Side-chain preferences of a minibinder against the cyclin-dependent kinases regulatory subunit

A loop tyrosine, lying near a second tyrosine on a beta strand, is the landmark of this site on the cyclin-dependent kinases regulatory subunit. The binder was a helical minibinder of 79 residues. All complexes described here were modelled, so both contacts and outcomes are predictions rather than measurements.

Target sequence: LNMSKKQIYYSDKYTDEEYEYRHVMLPKQMSKLVPTSHLMSEEEWRSLGVQQSQGWIHYMIHKPEPHILLFRRPLPKE

Starting binder: NNLKKKEERKLKKVLLKESFAALDELEKLAKKSSKDVRDIRKFIRIVRSFLRENAEKVSNEFIEFILHIARTSIEYLRQ

Backbone model:
Amino acid sequence: LNMSKKQIYYSDKYTDEEYEYRHVMLPKQMSKLVPTSHLMSEEEWRSLGVQQSQGWIHYMIHKPEPHILLFRRPLPKE
Amino acid sequence: NNLKKKEERKLKKVLLKESFAALDELEKLAKKSSKDVRDIRKFIRIVRSFLRENAEKVSNEFIEFILHIARTSIEYLRQ
Repeated sequence: LNMSKKQIYYSDKYTDEEYEYRHVMLPKQMSKLVPTSHLMSEEEWRSLGVQQSQGWIHYMIHKPEPHILLFRRPLPKE
Repeated sequence: NNLKKKEERKLKKVLLKESFAALDELEKLAKKSSKDVRDIRKFIRIVRSFLRENAEKVSNEFIEFILHIARTSIEYLRQ
């Protein structure tokens, strides 16, 4: 039973000199599905419903709110 | 001349001020914490640098999100 129109939120991207970054927020009730013992592989975060292009790396865990996923990927080389 | 744009800029200044203050407090707590703060310190460095360079280009929604992360991290470190 689908309880709501709960959606995954994708932030704007931000950059430093080496990487671009983004936050992805899962619905809060999905927090228990997010592992806290390891960073997720692409297969794992896609299985939670995250839809984004290849190359994004889950690079850190926000422990108070595991449903907030922090991603980065290398900037294109010039 | 546009009052709505002026109100949005006013809100942005408040959000930026609050965000930098929260990042400063978070950094102070991280220096004292016995918890593993490596991710928190990296977050502070990245977002502080980004906001300083891009304040006018970022949405208020983005700044609000950064403030939220900083505040929940502060609560976490105070436990």

Each variant was made from the current lead, initially the starting binder. Residues belong to the binder unless marked as the target's.

D39M + Y76E changed a helix 2 aspartate that rested on target M60 and a helix 3 tyrosine that lay against target K63 and P64. The binder was now predicted to bind less readily. No reliable placement emerged, so contacts could not explain the loss or assign it to either change.

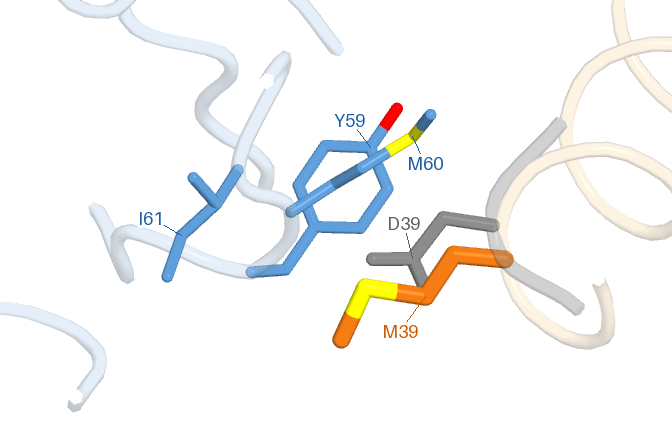
D39M near target Y59, M60 and I61, with the old side chain gray, the new one orange and target residues blue. Each close-up shows one of several predicted models, with close polar atoms joined by dashes; the text goes by what most predictions agree on, which may be fewer bonds.

I69T replaced a helix 3 isoleucine nestled against target H62 and I68. Predicted binding suffered badly. The complex could not be modelled with confidence, but a hydroxyl may be costly where a nonpolar side chain used to sit.

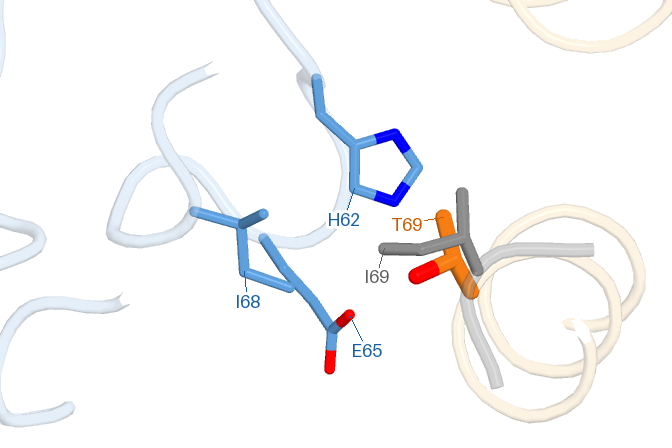
I69T beside target H62, E65 and I68.

I69V shortened that same isoleucine by one carbon. Given this change, expected binding was essentially unaltered, and the lead stayed. Valine kept target H62 but no longer reached target I68. Since valine and threonine are similar in size, polarity was probably threonine's problem.

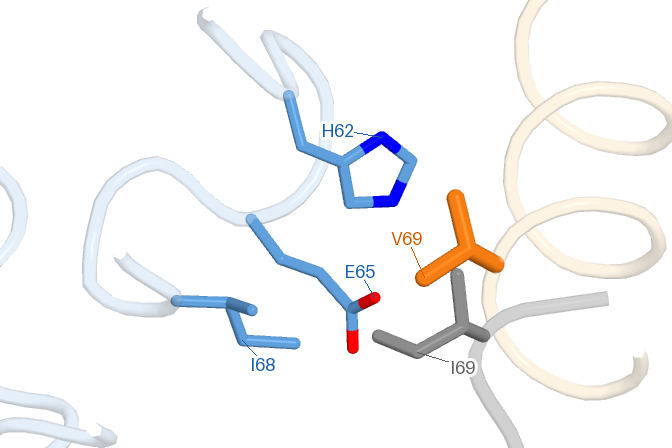
I69V beside target H62, E65 and I68.

E18A + D39S removed a helix 1 glutamate with no consistent target contact and the aspartate on target M60. Relative to the current lead, this variant was predicted to bind worse. Its position on the target was uncertain, leaving the cause open.

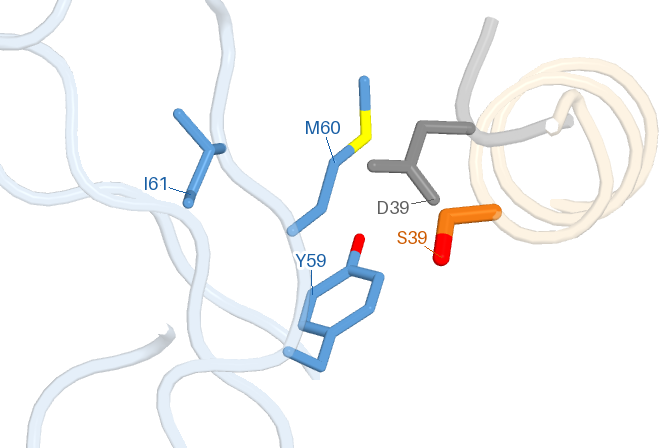
D39S near target Y59, M60 and I61.

F50I exchanged a helix 2 phenylalanine that leaned on target Y14, the loop tyrosine. The binder was now predicted to bind far more readily, and this became the current lead. Isoleucine touched both Y14 and Y21 of the target. Along the same helix, K42 gained a hydrogen bond to the target Y59 backbone, F43 met target M60, and I46 met target Y59. Meanwhile, E61 lost its packing against target Y9, and T72 its hydrogen bond to target E65. The smaller side chain likely let helix 2 settle closer.

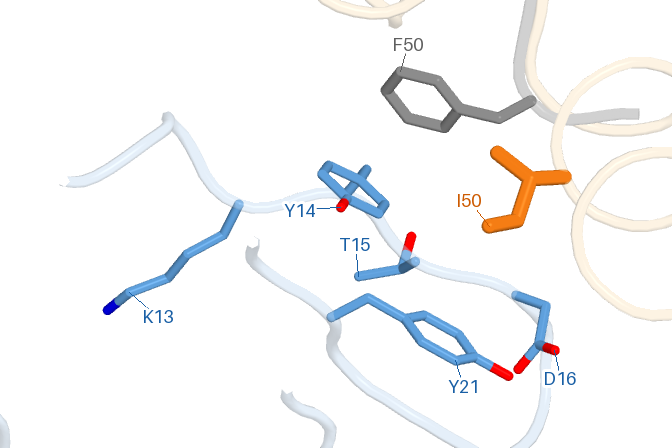
F50I among target Y14, T15, D16 and Y21.

H68K + I69T altered neighbours on helix 3, a histidine hydrogen-bonded to target E65 and the isoleucine on target H62. Computed binding suffered heavily. Lysine only grazed target E65 despite its opposite charge, while threonine stayed on target H62. F65 lost target L70 and T72 lost its hydrogen bond to target H62, although D36 gained a salt bridge to target K63. The earlier I69T result made threonine a suspect, but lysine's share was unknown.

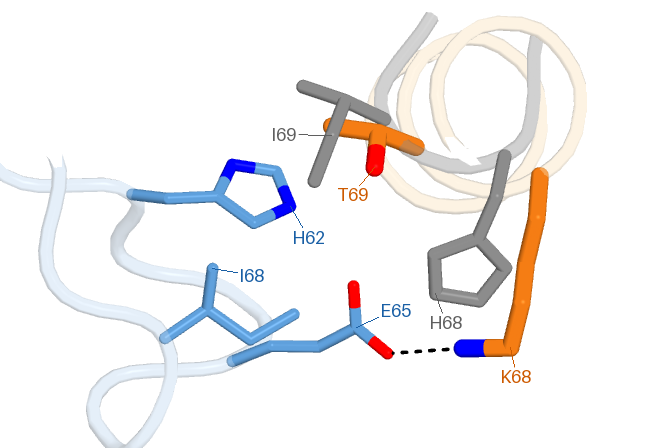
H68K + I69T with target H62, E65 and I68.

S49K lengthened a helix 2 serine that just brushed target D16. Expected binding was about the same, and the change was not kept. Lysine lay against target D16, but this probably exposed contact seemed to add little.

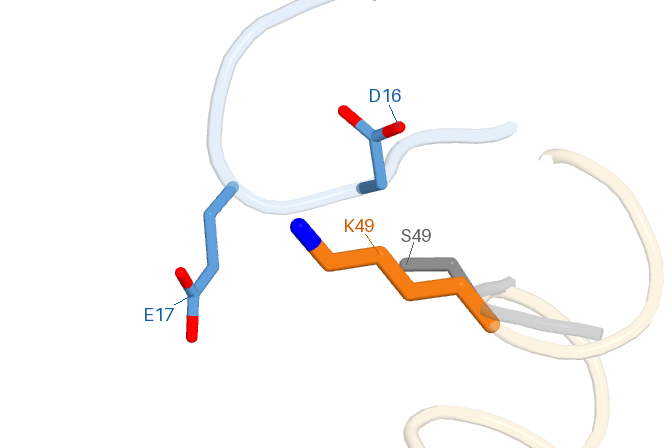
S49K near target D16 and E17.

K42G + I69V removed the helix 2 lysine bonded to the target Y59 backbone and trimmed the isoleucine on target H62. Against the current lead, the pair was predicted to bind worse. Glycine made no lasting contact, while valine retained target H62. Glycine may have loosened the helix, though valine had been tested alone only in the starting binder.

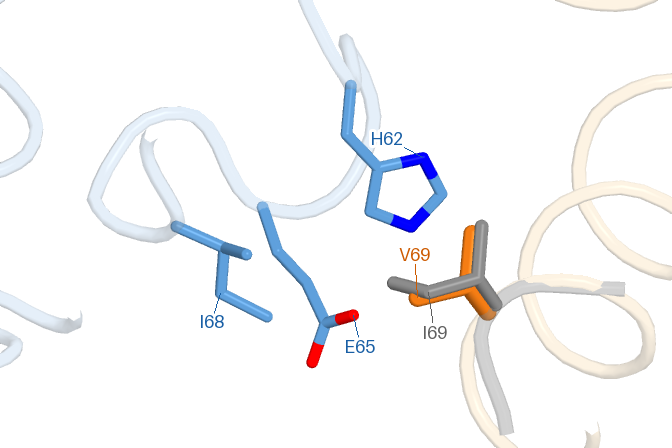
I69V with target H62, E65 and I68.

Y76S took away the ring lying across target K63 and P64. The binder was now expected to bind less readily. Serine scarcely reached target P64, suggesting that a broad side chain was needed to cover the proline and the lysine's hydrocarbon stem.

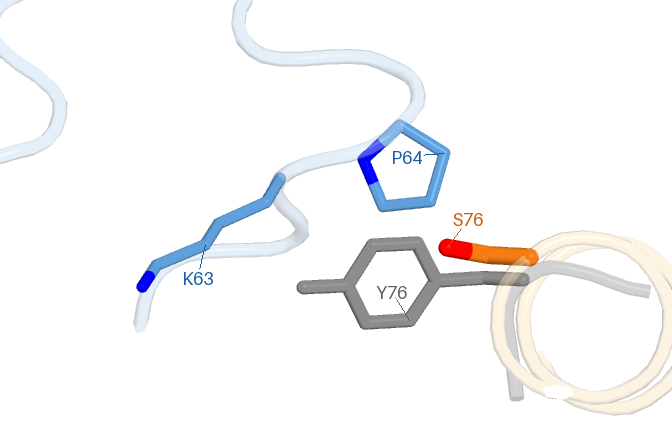
Y76S beside target K63 and P64.

S73N enlarged a helix 3 serine in faint contact with target H62. Predicted binding suffered. Asparagine formed a hydrogen bond to that histidine, while T72 lost its own and instead rested against target H62 and P64. The new bond apparently displaced a more useful one.

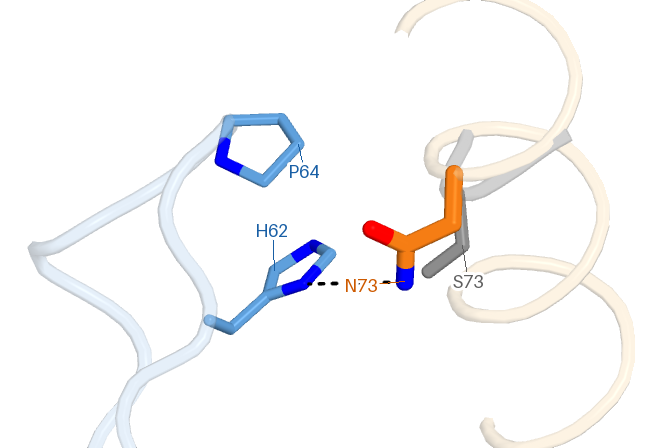
S73N near target H62 and P64.

K42T replaced the lysine that lay along target Y59 and bonded to its backbone. Given threonine here, expected binding was roughly unaltered, and the lead stayed. Threonine had no stable target contact, so the lysine's bond looked dispensable. Its loss alone was therefore unlikely to explain K42G + I69V.

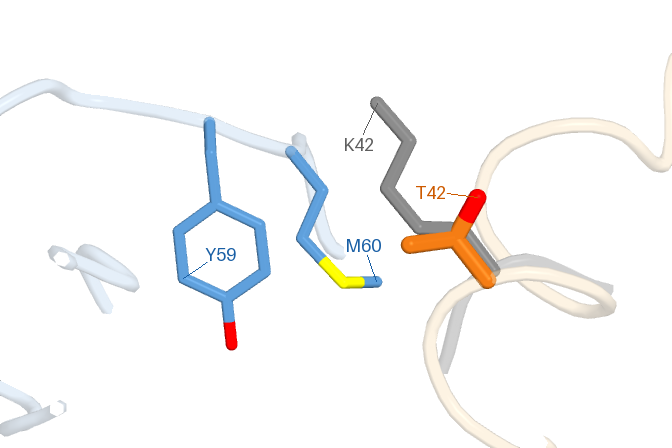
K42T near target Y59 and M60.

K42R + F65E changed that same lysine and a helix 3 phenylalanine seated on target strand residues H23, I68 and L70. Relative to the current lead, predicted binding was far worse. Arginine kept the backbone bond. Glutamate hydrogen-bonded to target Y9 and H23 and touched target M25, and further bonds appeared from S59 to target D12 and from T72 to target E65. Burying a charge on a largely nonpolar patch plausibly outweighed these gains, though the pair did not isolate it.

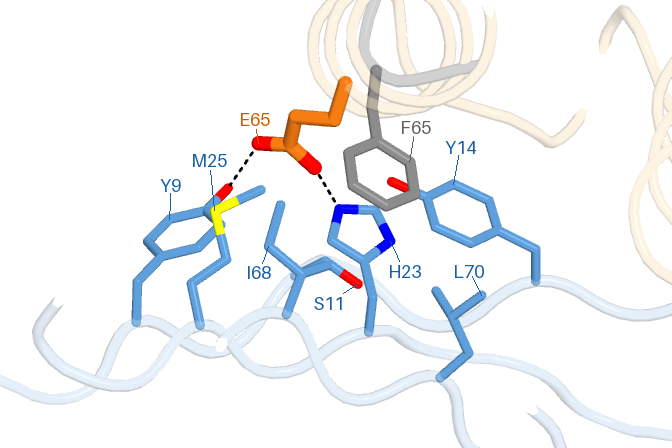
F65E among target Y9, H23, M25, I68 and L70.

F65Q put a neutral amide in place of the ring on target H23, I68 and L70. The binder was now computed to bind far less readily. Glutamine hydrogen-bonded to target H23 but lost the other two, while T72 regained its bond to target E65. With no charge involved, lost hydrophobic packing was the likely problem shared by both F65 variants.

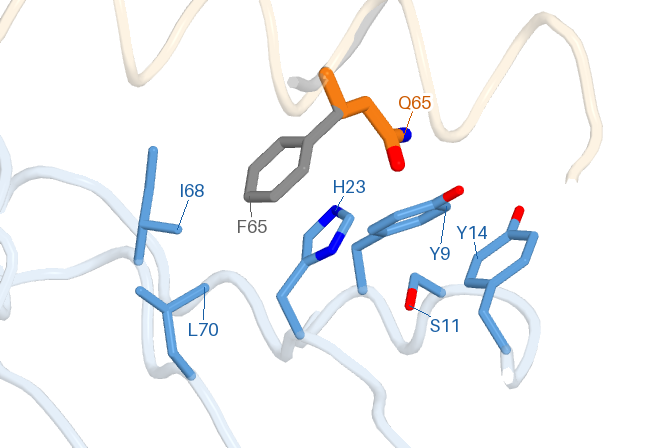
F65Q among target Y9, H23, I68 and L70.

I46T + I50L changed two helix 2 isoleucines, the first touching target Y21 and Y59, the second target Y14 and Y21. Modelled binding suffered. Threonine kept only target Y21, whereas leucine held both its tyrosines and added target T15 and D16. Lost nonpolar surface at 46 was a plausible cause, but leucine's different shape could also have mattered.

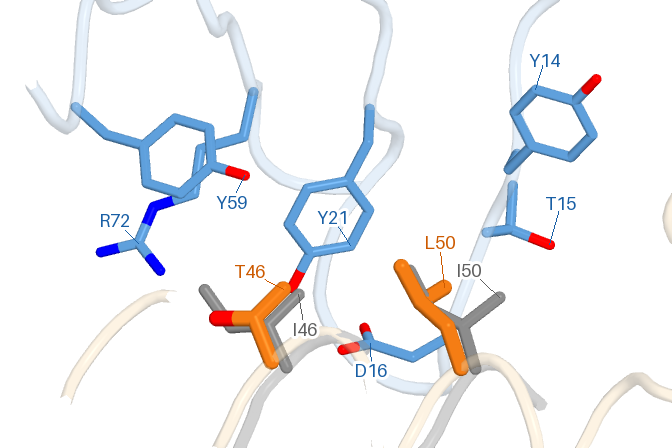
I46T + I50L with target Y14, T15, D16, Y21 and Y59.

N54R + F62V replaced a helix 2 asparagine bonded to the target T15 backbone and a helix 3 phenylalanine against target Y14. Given both changes, expected binding improved, and the variant became the current lead. Arginine lay against target D16 and valine against target D12 and Y14. I50 also reached target T15 and D16, and loop residue S59 hydrogen-bonded to target D12. A positive charge may suit this acidic loop, and less bulk may have let it approach, but neither change could be credited alone.

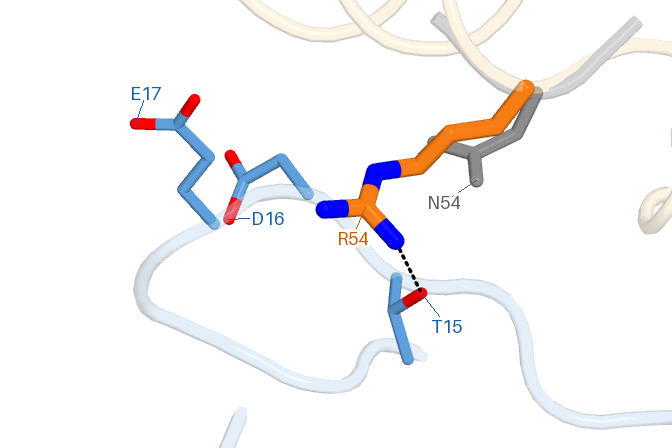
N54R beside target T15, D16 and E17.

S49K was tried on this new lead, where the serine had no regular target partner. Predicted binding was about the same, and the change was left out. Lysine found no partner either, which probably explained the indifference.

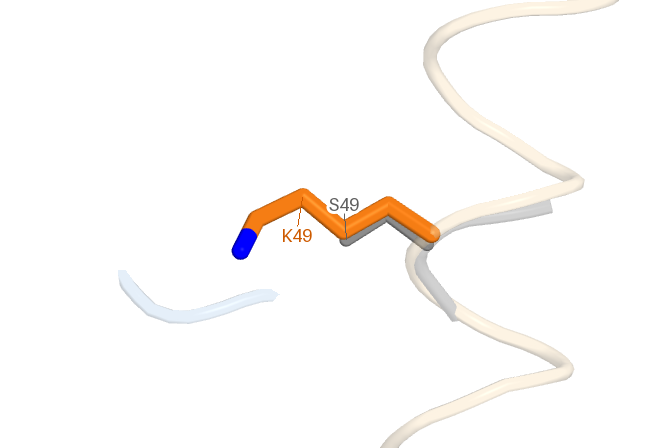
S49K, with no target residue close enough to be drawn.

The best design overall carried F50I + N54R + F62V and was predicted to bind far better than the start, with a confidently modelled interface.

Final binder: NNLKKKEERKLKKVLLKESFAALDELEKLAKKSSKDVRDIRKFIRIVRSILRERAEKVSNEVIEFILHIARTSIEYLRQ

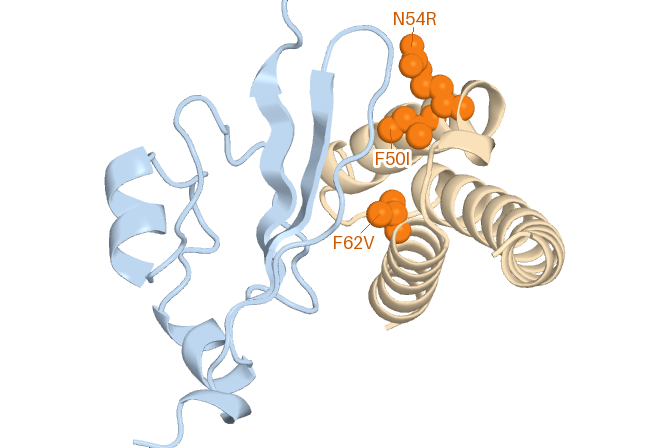
The whole final complex, with the target pale blue, the binder pale orange and side chains that differ from the start as orange spheres.

For this target, the predictions favored a nonpolar face spread over two helices. On helix 2, that meant isoleucines at 46 and 50 against target Y14, Y21 and Y59. On helix 3, it meant phenylalanine at 65 over target H23, M25, I68 and L70, isoleucine or perhaps valine at 69, and tyrosine at 76 across target K63 and P64. Arginine at 54 and valine at 62 were favored as a pair beside the target's acidic loop.

Around that face, the best model kept D39 against target M60 and hydrogen bonds from H68 to target E65 and from T72 to target H62, while threonine at 42 and lysine at 49 were tolerated. The predictions argued against phenylalanine at 50, polar side chains at 65 or 69, asparagine at 73 and serine at 76, even where the change brought a new hydrogen bond.